The target is FimA, a pilin annotated as a P pilus assembly protein, from Yersiniaceae. The sequence used may represent a single domain.

Target sequence: MWGSVAGRKAFELAFNQCPAGLASIGYSFAATTQVLDAANGVVAPNATSSAGGVGIQLLRGNNLPVTFGTVYLLDNYNSSAKANYRVPMQAGLFQVGNAVTAGTANTAITFTLNYK

Starting antibody Fv: VH: QVQLVQSGAEVKKPGSSVKVSCKASGGSISNYRIGWVRQAPGQGLEWVGSVNAAFNVPNYARKFQGRVTITADKSSNIAYMELTSLRFEDTAVYYCARNRKYNLFGILVPSPATLDVWGQGTTVTVSS VL: QSALTQPPSASGSPGQSVTISCTGTYNNIGNFDEVSWYQQHAGKVPKLMIFEVSKRPSGVPDRFSGSKSGNTASLTVSGLQAEDEADYYCSSVEAPTFAAVFGGGTKLTVL

In silico complex, binder last:
């Protein structure tokens, strides 16, 4: 069934040695595989993947799906000092067909930092 | 085999601070998250916080925010937890533990919560 | 109060099966496949028995099994043995900060 989600995994991005003195730091994501469900942040597995009927869902730490291309602001940016920051993220399997077959599901996501 | 060895027992007065060390041997902490869990006498396990040792970026339980500092020194292979403004209810055994890594769609990353290698514990007693 | 709810005690006779529940919310157990279970004998350090809901570390007997349904995770100990008498704690990651949260613990008694 479309939209069924297998349990998600937590991970974090680390933004290291971020400069002081900026108004903000933004970040955005771009898919490297087909976007299967833009509203739910779902991309196709890459060509070497073997699982069928699944996409890979990318989410922010607050459970909201990533909107590819949207610039998100680093919530706790402190312009007074160079510092390292963590950004909580989640990823999970998302059913994109009537049936799921076992296998690997891999992708790559490009992200971009925007210093302002 | 990685082992975590913690500093010795501490007796502290209310209002003071304690700093517990956690030295790893048999492996590096550089690419791991190191967690801290405490257990008051007769009570359950309580997560205090953790640090990503690669970047020295901590994550603290809300209850301890503002009183705890968790750090890692990759060069010495030691993680630290410092708790300030100690109260009688901070009396507990404090454990360090290494977070297990898991496979995230082809990438091996530290779990934020799963703890697979535990130190022996450090008893901290807060008394007047 | 513990973020995850466990029964305070459980018991069984040797050879029987016992299931210990761990109930949380969508933001922890429901959302993530990151439930772990720890065994703690009196006076000892905790030992990881189950990770990622249902996986066993090397050296943990297969009579220990885990599962979840909705916001409730379960640890089942089959073929109960005297050495299984211990305290058992569940744990999960919790969104959005990814704090780890623990259950209050279950004292398992072998009758």
């Amino acid at each position: 069934m479309w939209g069924s989600v297998a349990g998600r995994k937590a991970f974090e991005l680390a933004f290291n040695q971020c400069p002081a003195g900026l108004a903000s730091i933004g970040y955005s994501f771009a898919a490297t595989t087909q976007v299967l469900d833009a509203a739910n942040g779902v991309v196709a597995p890459n060509a070497t993947s073997s699982a069928g009927g699944v996409g890979i869902q990318l989410l922010r730490g607050n459970n909201l799906p990533v909107t590819f291309g949207t610039v998100y602001l680093l919530d706790n940016y402190n312009s007074s000092a160079k510092a390292n920051y963590r950004v909580p993220m989640q990823a999970g399997l998302f059913q994109v067909g009537n049936a799921v077959t076992a296998g690997t599901a891999n992708t790559a996501i490009t992200f971009t930092l925007n210093y302002k | 085999q990685v082992q975590l060895v913690q500093s010795g027992a501490e007796v502290k007065k209310p209002g003071s601070s304690v700093k517990v060390s956690c030295k790893a041997s048999g492996g590096s902490i550089s690419n791991y998250r190191i967690g801290w869990v405490r257990q008051a006498p007769g009570q359950g396990l309580e997560w205090v916080g953790s640090v990503n040792a690669a970047f020295n970026v901590p994550n603290y339980a809300r209850k301890f925010q503002g009183r705890v500092t968790i750090t890692a020194d990759k060069s010495s292979n030691i993680a630290y937890m410092e708790l300030t403004s100690l109260r009688f209810e901070d009396t507990a055994v404090y454990y360090c533990a290494r977070n297990r890594k898991y496979n995230l769609f082809g990438i091996l990353v530290p779990s934020p919560a799963t703890l697979d290698v535990w130190g022996q514990g450090t008893t901290v007693t807060v008394s007047s | 109060q513990s973020a995850l709810t466990q029964p305070p005690s459980a018991s069984g006779s040797p050879g029987q099966s016992v299931t210990i529940s761990c109930t949380g919310t969508y933001n922890n157990i429901g959302n993530f496949d990151e439930v772990s279970w720890y065994q703690q004998h009196a006076g000892k350090v905790p030992k990881l028995m189950i990770f990622e809901v249902s996986k066993r570390p090397s050296g943990v007997p297969d009579r220990f099994s885990g599962s979840k349904s909705g916001n409730t995770a379960s640890l089942t100990v089959s073929g109960l043995q005297a050495e299984d008498e211990a305290d058992y704690y569940c744990s999960s990651v919790e969104a959005p900060t990814f704090a780890a949260v623990f259950g209050g613990g279950t004292k398992l008694t072998v009758l």

The site centred on the target's strand segments Lys9–Ala14 and Tyr85–Leu93, bordered by loops carrying Arg8, Asn63, Asn84 and Ala105. All structures and binding effects here were predicted by computation, and experiments might show otherwise.

Numbering is sequential along each chain. Antibody residues are marked heavy-chain or light-chain, and unmarked residues belong to the target. Each mutant was made from, and compared with, the best design so far.

## Mutant 1

Heavy-chain Phe55→Gln + heavy-chain Pro110→Ser was predicted to boost binding, and both mutations were carried forward. In CDR-H2, the glutamine lay against Ala14 and Asn16 and kept a backbone hydrogen bond to Asn84, just as phenylalanine had. Neither proline nor serine in CDR-H3 engaged the target steadily. Light-chain Glu34 gained contact with Lys9, while heavy-chain Asn52 lost its hydrogen bond to Glu12. These shifts did not clearly explain the gain.

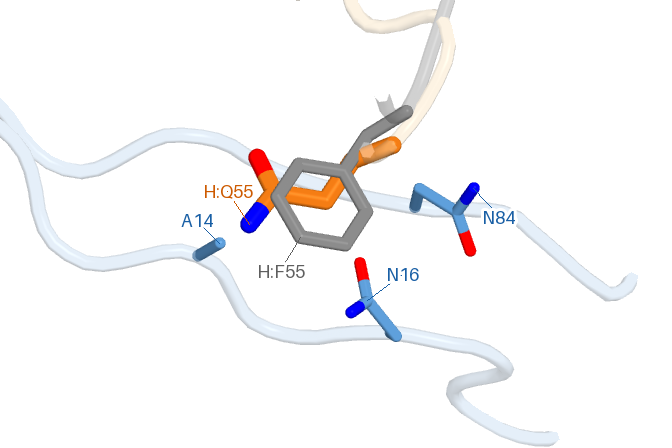
Heavy-chain Phe55→Gln beside Ala14, Asn16 and Asn84, with the old side chain gray, the new one orange and target residues blue. Only one of the repeated predictions is pictured each time, with dashes for its possible hydrogen bonds; the text follows the consensus of the predictions, so the two can differ.

## Mutant 2

Heavy-chain Phe105→Leu + heavy-chain Gly106→Ala + light-chain Asn31→Gln was predicted to diminish binding sharply and was dropped. The CDR-H3 phenylalanine had covered a hydrophobic patch of Ile56, Ala91, Gly92, Leu93 and Ala105, of which leucine reached only Ile56. Alanine lost glycine's backbone hydrogen bond to Asn106. In CDR-L1, the longer glutamine still bonded to Gln90 but gave up side-chain hydrogen bonds to Arg8 and Asn63. Any of these losses could have contributed.

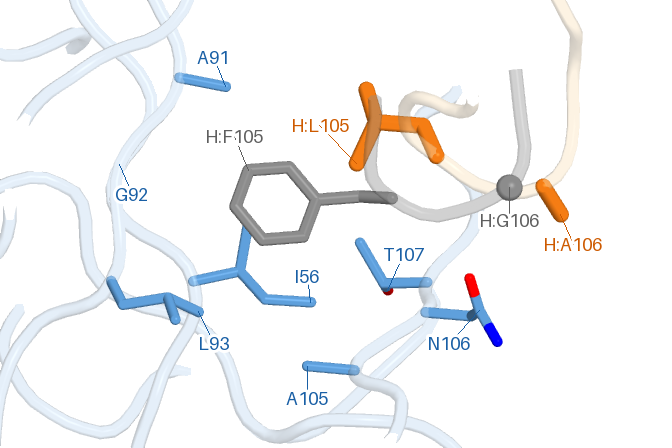
Heavy-chain Phe105→Leu + heavy-chain Gly106→Ala near Ile56, Leu93 and Asn106.

## Mutant 3

Heavy-chain Pro58→Ser + light-chain Val93→Asp left predicted binding about the same and was not kept. The CDR-H2 serine only grazed Arg86, like the proline before it. The CDR-L3 aspartate met Ala10 more fully than valine had, but heavy-chain Pro112 lost contact with that residue.

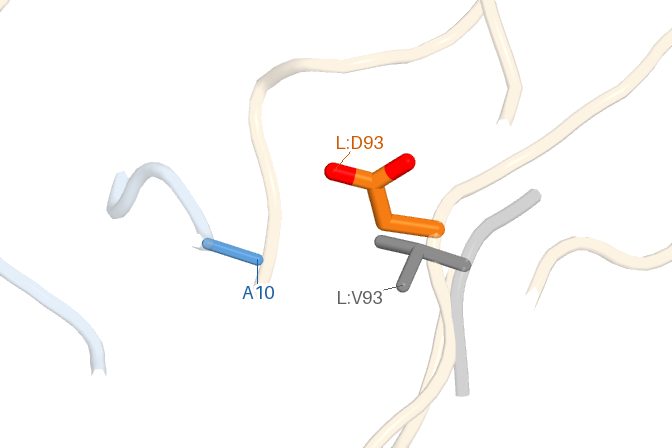
Light-chain Val93→Asp beside Ala10.

## Mutant 4

With heavy-chain Pro112→Phe, predicted binding hardly moved, so proline stayed. The larger ring extended this CDR-H3 contact from Ala10 to Phe11 and Glu12, and heavy-chain Asn52 regained its hydrogen bond to Glu12. Covering more of this strand apparently offered little net benefit.

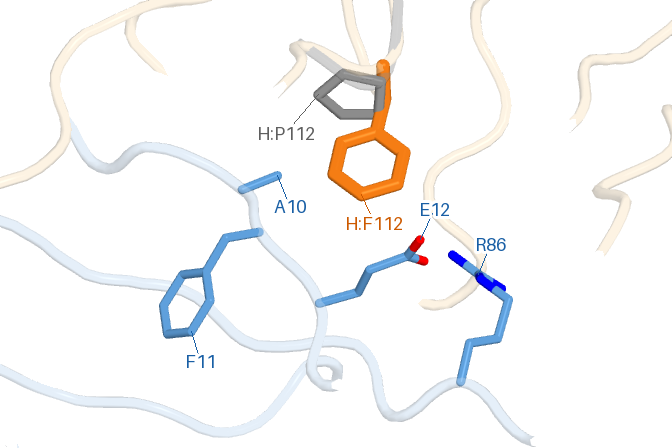
Heavy-chain Pro112→Phe with Ala10, Phe11 and Glu12.

## Mutant 5

Heavy-chain Arg33→Lys + heavy-chain Leu104→Ala + light-chain Phe32→Gln was predicted to diminish binding greatly and was discarded. In CDR-H1, lysine preserved the salt bridge to Glu12. The CDR-H3 alanine still touched Lys9 but fell short of Phe11 and Ala91. The CDR-L1 phenylalanine had rested across Arg8, Lys9, Ala10 and Gln90, whereas glutamine only hydrogen-bonded to Gln90. Lost nonpolar packing was a plausible cause, though no mutation was isolated.

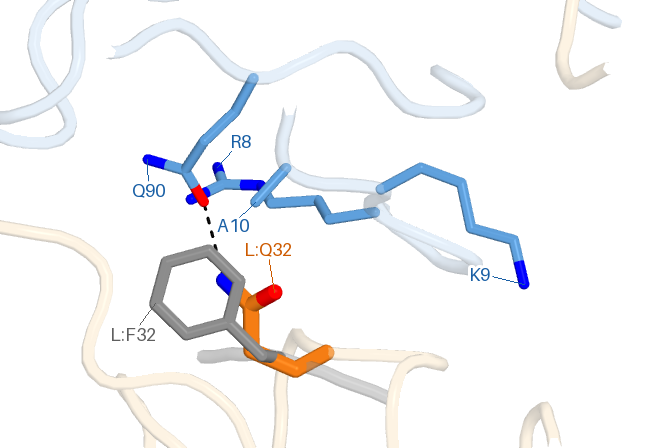
Light-chain Phe32→Gln among Arg8, Lys9, Ala10 and Gln90.

## Mutant 6

For heavy-chain Gln55→Tyr + heavy-chain Phe105→Tyr + light-chain Phe98→Leu, the prediction was essentially unchanged binding, and none was retained. The CDR-H2 tyrosine reproduced glutamine's contacts. The CDR-H3 tyrosine covered most of the hydrophobic patch, losing Ala105 but hydrogen-bonding to the Leu93 backbone. In CDR-L3, leucine held Ala10 and Pro88 while releasing Gly61, Met89 and Gln90. The effects may have been small or may have cancelled.

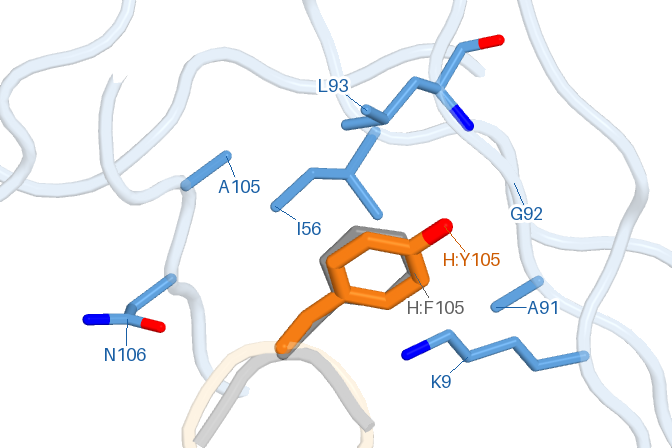
Heavy-chain Phe105→Tyr near Ile56, Ala91, Leu93 and Ala105.

## Mutant 7

Heavy-chain Arg33→Lys + heavy-chain Phe105→Leu made little difference to predicted binding and was set aside. Lysine again paired with Glu12, and leucine again reached only Ile56. Since the smaller hydrophobic side chain was tolerated here, the drop in mutant 2 probably involved one or both of its other mutations.

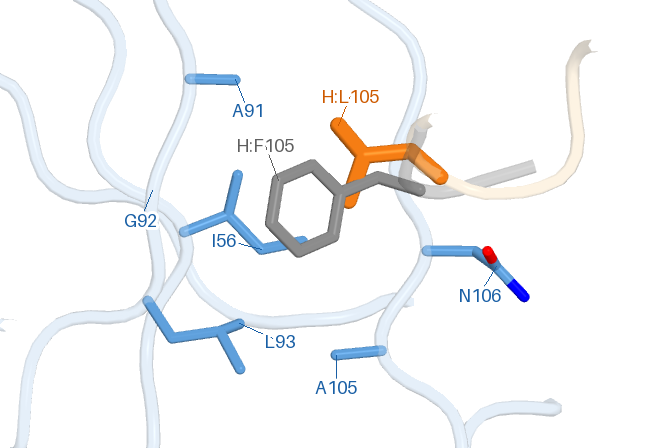
Heavy-chain Phe105→Leu with Ile56, Ala91, Gly92 and Leu93.

## Mutant 8

Heavy-chain Val57→Trp + light-chain Tyr26→Trp + light-chain Phe98→Tyr was predicted to diminish binding and went no further. The CDR-H2 tryptophan added contact with Tyr85, but heavy-chain Gln55 lost its bond to Asn84 and heavy-chain Asn59 its packing against Arg86. The CDR-L1 tryptophan exchanged a hydrogen bond to Arg8 for contact with Asn63. The CDR-L3 tyrosine gained hydrogen bonds to Gln90 and the Gly61 backbone. Together, the larger side chains may have disturbed more than they added.

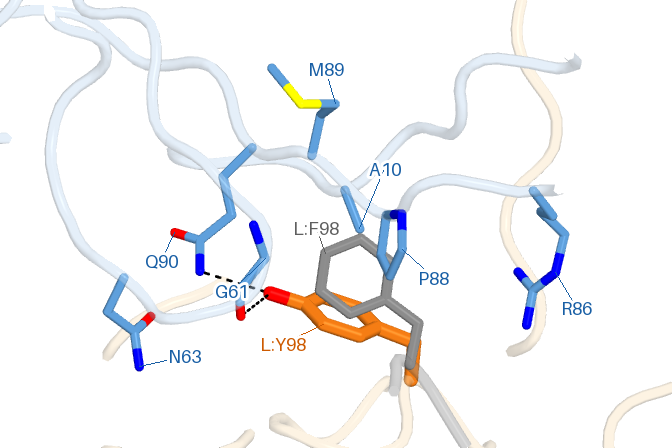
Light-chain Phe98→Tyr beside Ala10, Gly61, Pro88 and Gln90.

## Mutant 9

Heavy-chain Leu104→Phe + light-chain Phe98→Trp was predicted to diminish binding severely, and neither was kept. The CDR-H3 phenylalanine touched Lys9, Phe11 and Ala91, as leucine had. Tryptophan retained the old CDR-L3 contacts and added hydrogen bonds to the backbones of Phe11 and Met89. Elsewhere, heavy-chain Pro112 parted from Ala10 and light-chain Phe32 from Lys9. Crowding was possible, but the contacts did not explain so large a drop.

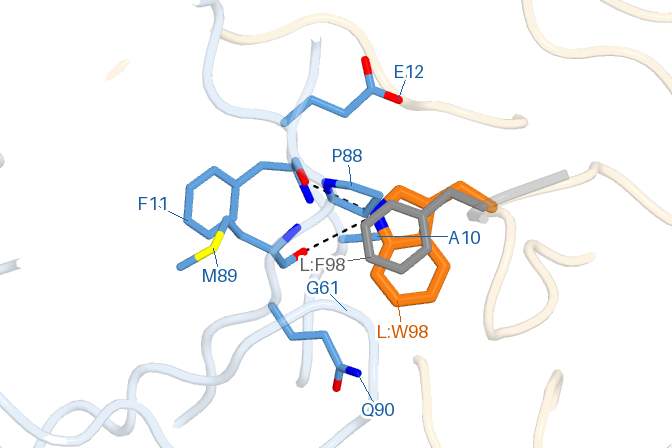
Light-chain Phe98→Trp near Ala10, Phe11, Pro88 and Met89.

## Mutant 10

On its own, heavy-chain Leu104→Tyr was predicted to diminish binding, so leucine remained. Tyrosine kept contact with Lys9 and Ala91 but not Phe11. Nearby, heavy-chain Tyr102 lost its hydrogen bond to the Ala10 backbone, and heavy-chain Phe105 came away from Ile56 and Ala91. The larger, more polar side chain seemed to unsettle CDR-H3 on this hydrophobic surface.

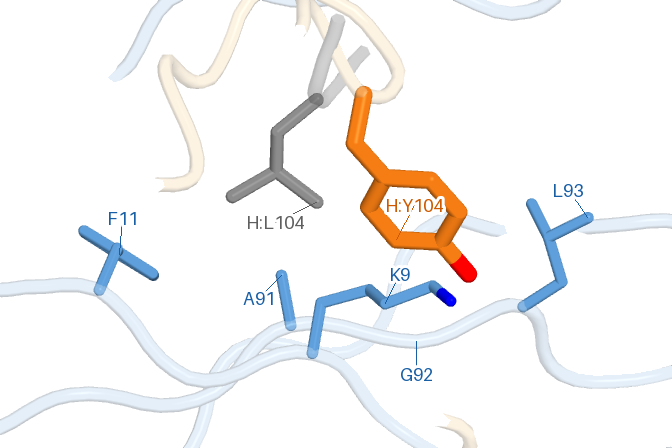
Heavy-chain Leu104→Tyr beside Lys9, Phe11 and Ala91.

## Mutant 11

After heavy-chain Arg33→Lys + light-chain Asn27→Ser, predicted binding stayed roughly level, and the pair was not adopted. Lysine maintained the Glu12 salt bridge without arginine's closeness to the like-charged Arg86. The shorter CDR-L1 serine lost asparagine's hydrogen bond to Asn63.

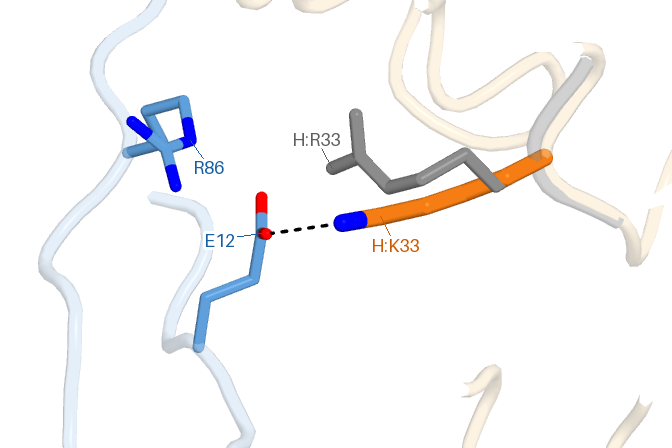
Heavy-chain Arg33→Lys with Glu12 and Arg86.

## Mutant 12

Light-chain Asn27→Ser alone had no appreciable effect on predicted binding and was not carried forward. The hydrogen bond to Asn63 again disappeared, suggesting that it contributed little, perhaps because water could replace it. By comparison, the lysine in mutant 11 also appeared neutral.

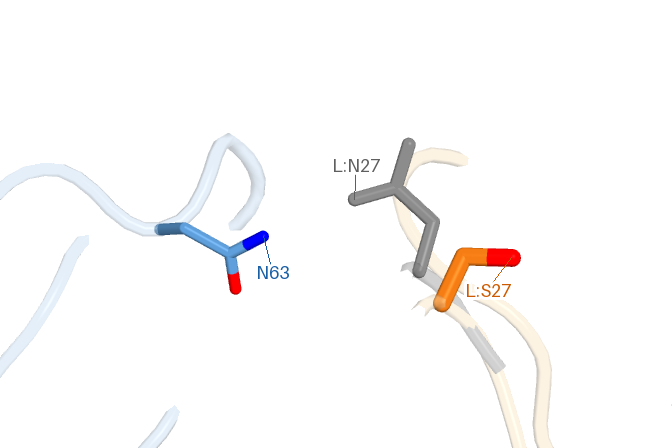
Light-chain Asn27→Ser beside Asn63.

## Mutant 13

Heavy-chain Tyr102→Asp + heavy-chain Gly106→Gln + light-chain Asn31→His was predicted to diminish binding drastically and was rejected. The antibody could not be placed reliably, so its new contacts were unknown. Previously, tyrosine had hydrogen-bonded to Ala10, glycine to Asn106, and asparagine to Arg8, Asn63 and Gln90. Mutant 2 had replaced the same glycine and asparagine, hinting that at least one mattered.

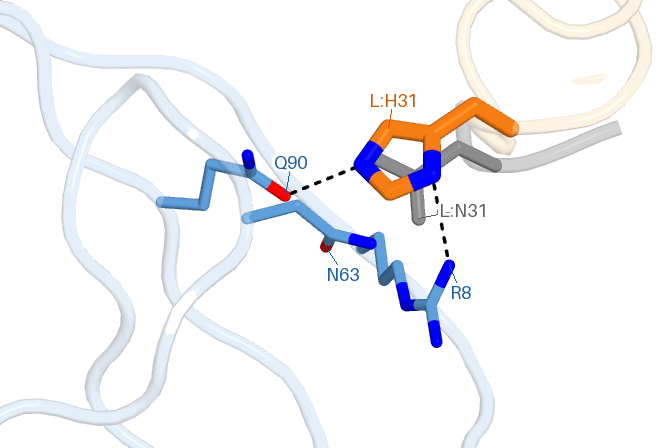
Light-chain Asn31→His with Arg8, Asn63 and Gln90.

## Mutant 14

Light-chain Phe98→Asn was predicted to boost binding and gave the new best design so far. Asparagine kept the ring's contacts with Ala10 and Pro88, shed its other packing, and hydrogen-bonded to the backbones of Phe11 and Met89. Heavy-chain Phe105 also gained a backbone bond to Thr107. An amide can both donate and accept hydrogen bonds, which suits exposed strand backbone. Tryptophan had bonded to the same residues in mutant 9, so asparagine's compactness may also have counted.

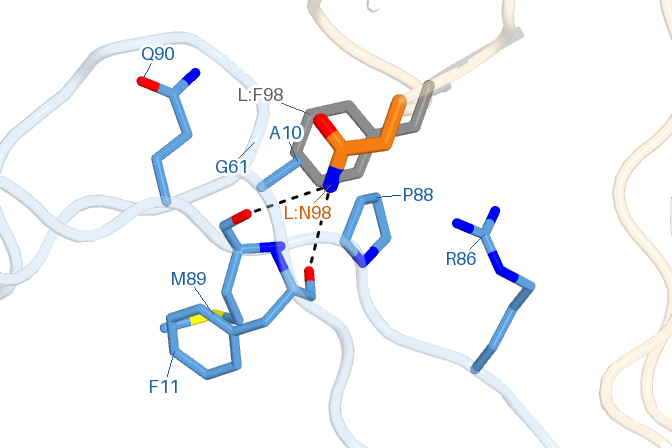
Light-chain Phe98→Asn among Ala10, Phe11, Pro88 and Met89.

## Mutant 15

Heavy-chain Arg33→Ser was predicted to leave binding much as it was, and arginine stayed. Serine had no lasting contact with the target, so both the salt bridge to Glu12 and the proximity to Arg86 vanished. The lost attraction and relieved repulsion may have roughly balanced.

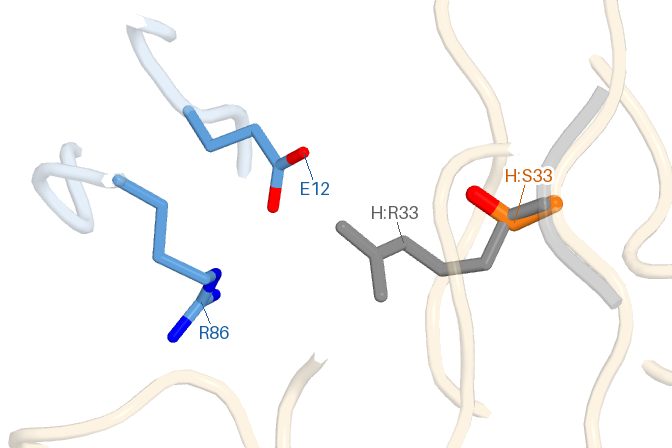
Heavy-chain Arg33→Ser with Glu12 and Arg86.

## Mutant 16

Heavy-chain Pro58→Glu + heavy-chain Tyr102→Arg + heavy-chain Leu115→Phe was predicted to boost binding, and all were kept. Glutamate only skirted Arg86, though their opposite charges may have helped. Arginine preserved tyrosine's contact with Lys9 and hydrogen bond to the Ala10 backbone, while phenylalanine, like leucine, made no stable target contact.

In CDR-H2, heavy-chain Gln55 moved its backbone bond from Asn84 to Asn16, heavy-chain Asn56 bonded to Asn84 instead, and heavy-chain Val57 reached Ala14. Light-chain Glu52 lost its salt bridge to Lys9. No single mutation could be credited.

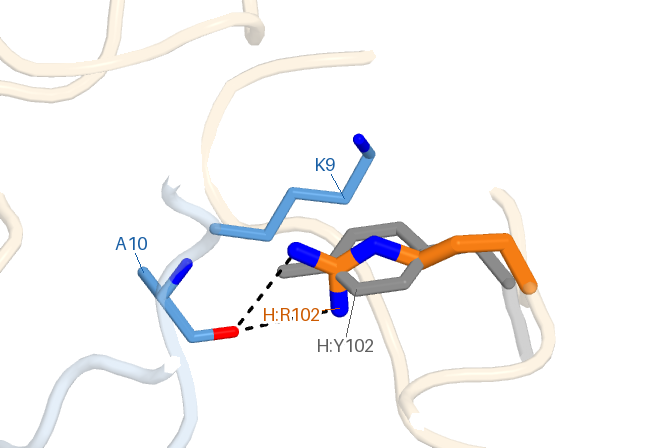
Heavy-chain Tyr102→Arg beside Lys9 and Ala10.

## Final design

Mutant 16 was the best overall, with a confidently modelled interface and far better predicted binding than the start. It carried light-chain Phe98→Asn and the heavy-chain mutations Phe55→Gln + Pro58→Glu + Tyr102→Arg + Pro110→Ser + Leu115→Phe.

Final sequence: VH: QVQLVQSGAEVKKPGSSVKVSCKASGGSISNYRIGWVRQAPGQGLEWVGSVNAAQNVENYARKFQGRVTITADKSSNIAYMELTSLRFEDTAVYYCARNRKRNLFGILVSSPATFDVWGQGTTVTVSS VL: QSALTQPPSASGSPGQSVTISCTGTYNNIGNFDEVSWYQQHAGKVPKLMIFEVSKRPSGVPDRFSGSKSGNTASLTVSGLQAEDEADYYCSSVEAPTNAAVFGGGTKLTVL

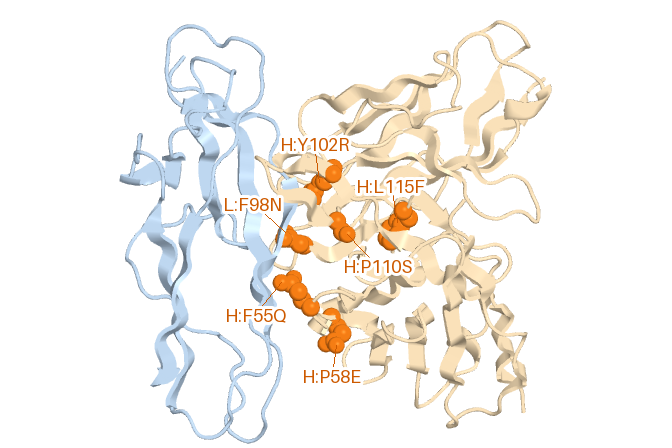
The final complex, with the target pale blue, the antibody pale orange and side chains that differ from the start as orange spheres.

## What FimA wants from a binder

The predictions favored a compact amide at light-chain position 98, bonding to the Phe11 and Met89 backbones, and leucine at heavy-chain position 104, against Lys9, Phe11 and Ala91. Evidence from combined mutations also supported keeping light-chain Asn31 and light-chain Phe32 around Arg8 and Gln90, and heavy-chain Gly106 beside Asn106. Heavy-chain position 105 accepted phenylalanine, tyrosine or leucine at the Ile56 patch, while either tyrosine or arginine at heavy-chain position 102 reached the Ala10 backbone.

The salt bridge from heavy-chain Arg33 and the hydrogen bond from light-chain Asn27 each appeared dispensable. The predictions argued against stripping away packing around Lys9 and Phe11, against aromatic rings at heavy-chain position 104 and, less certainly, against enlarging the ring at light-chain position 98.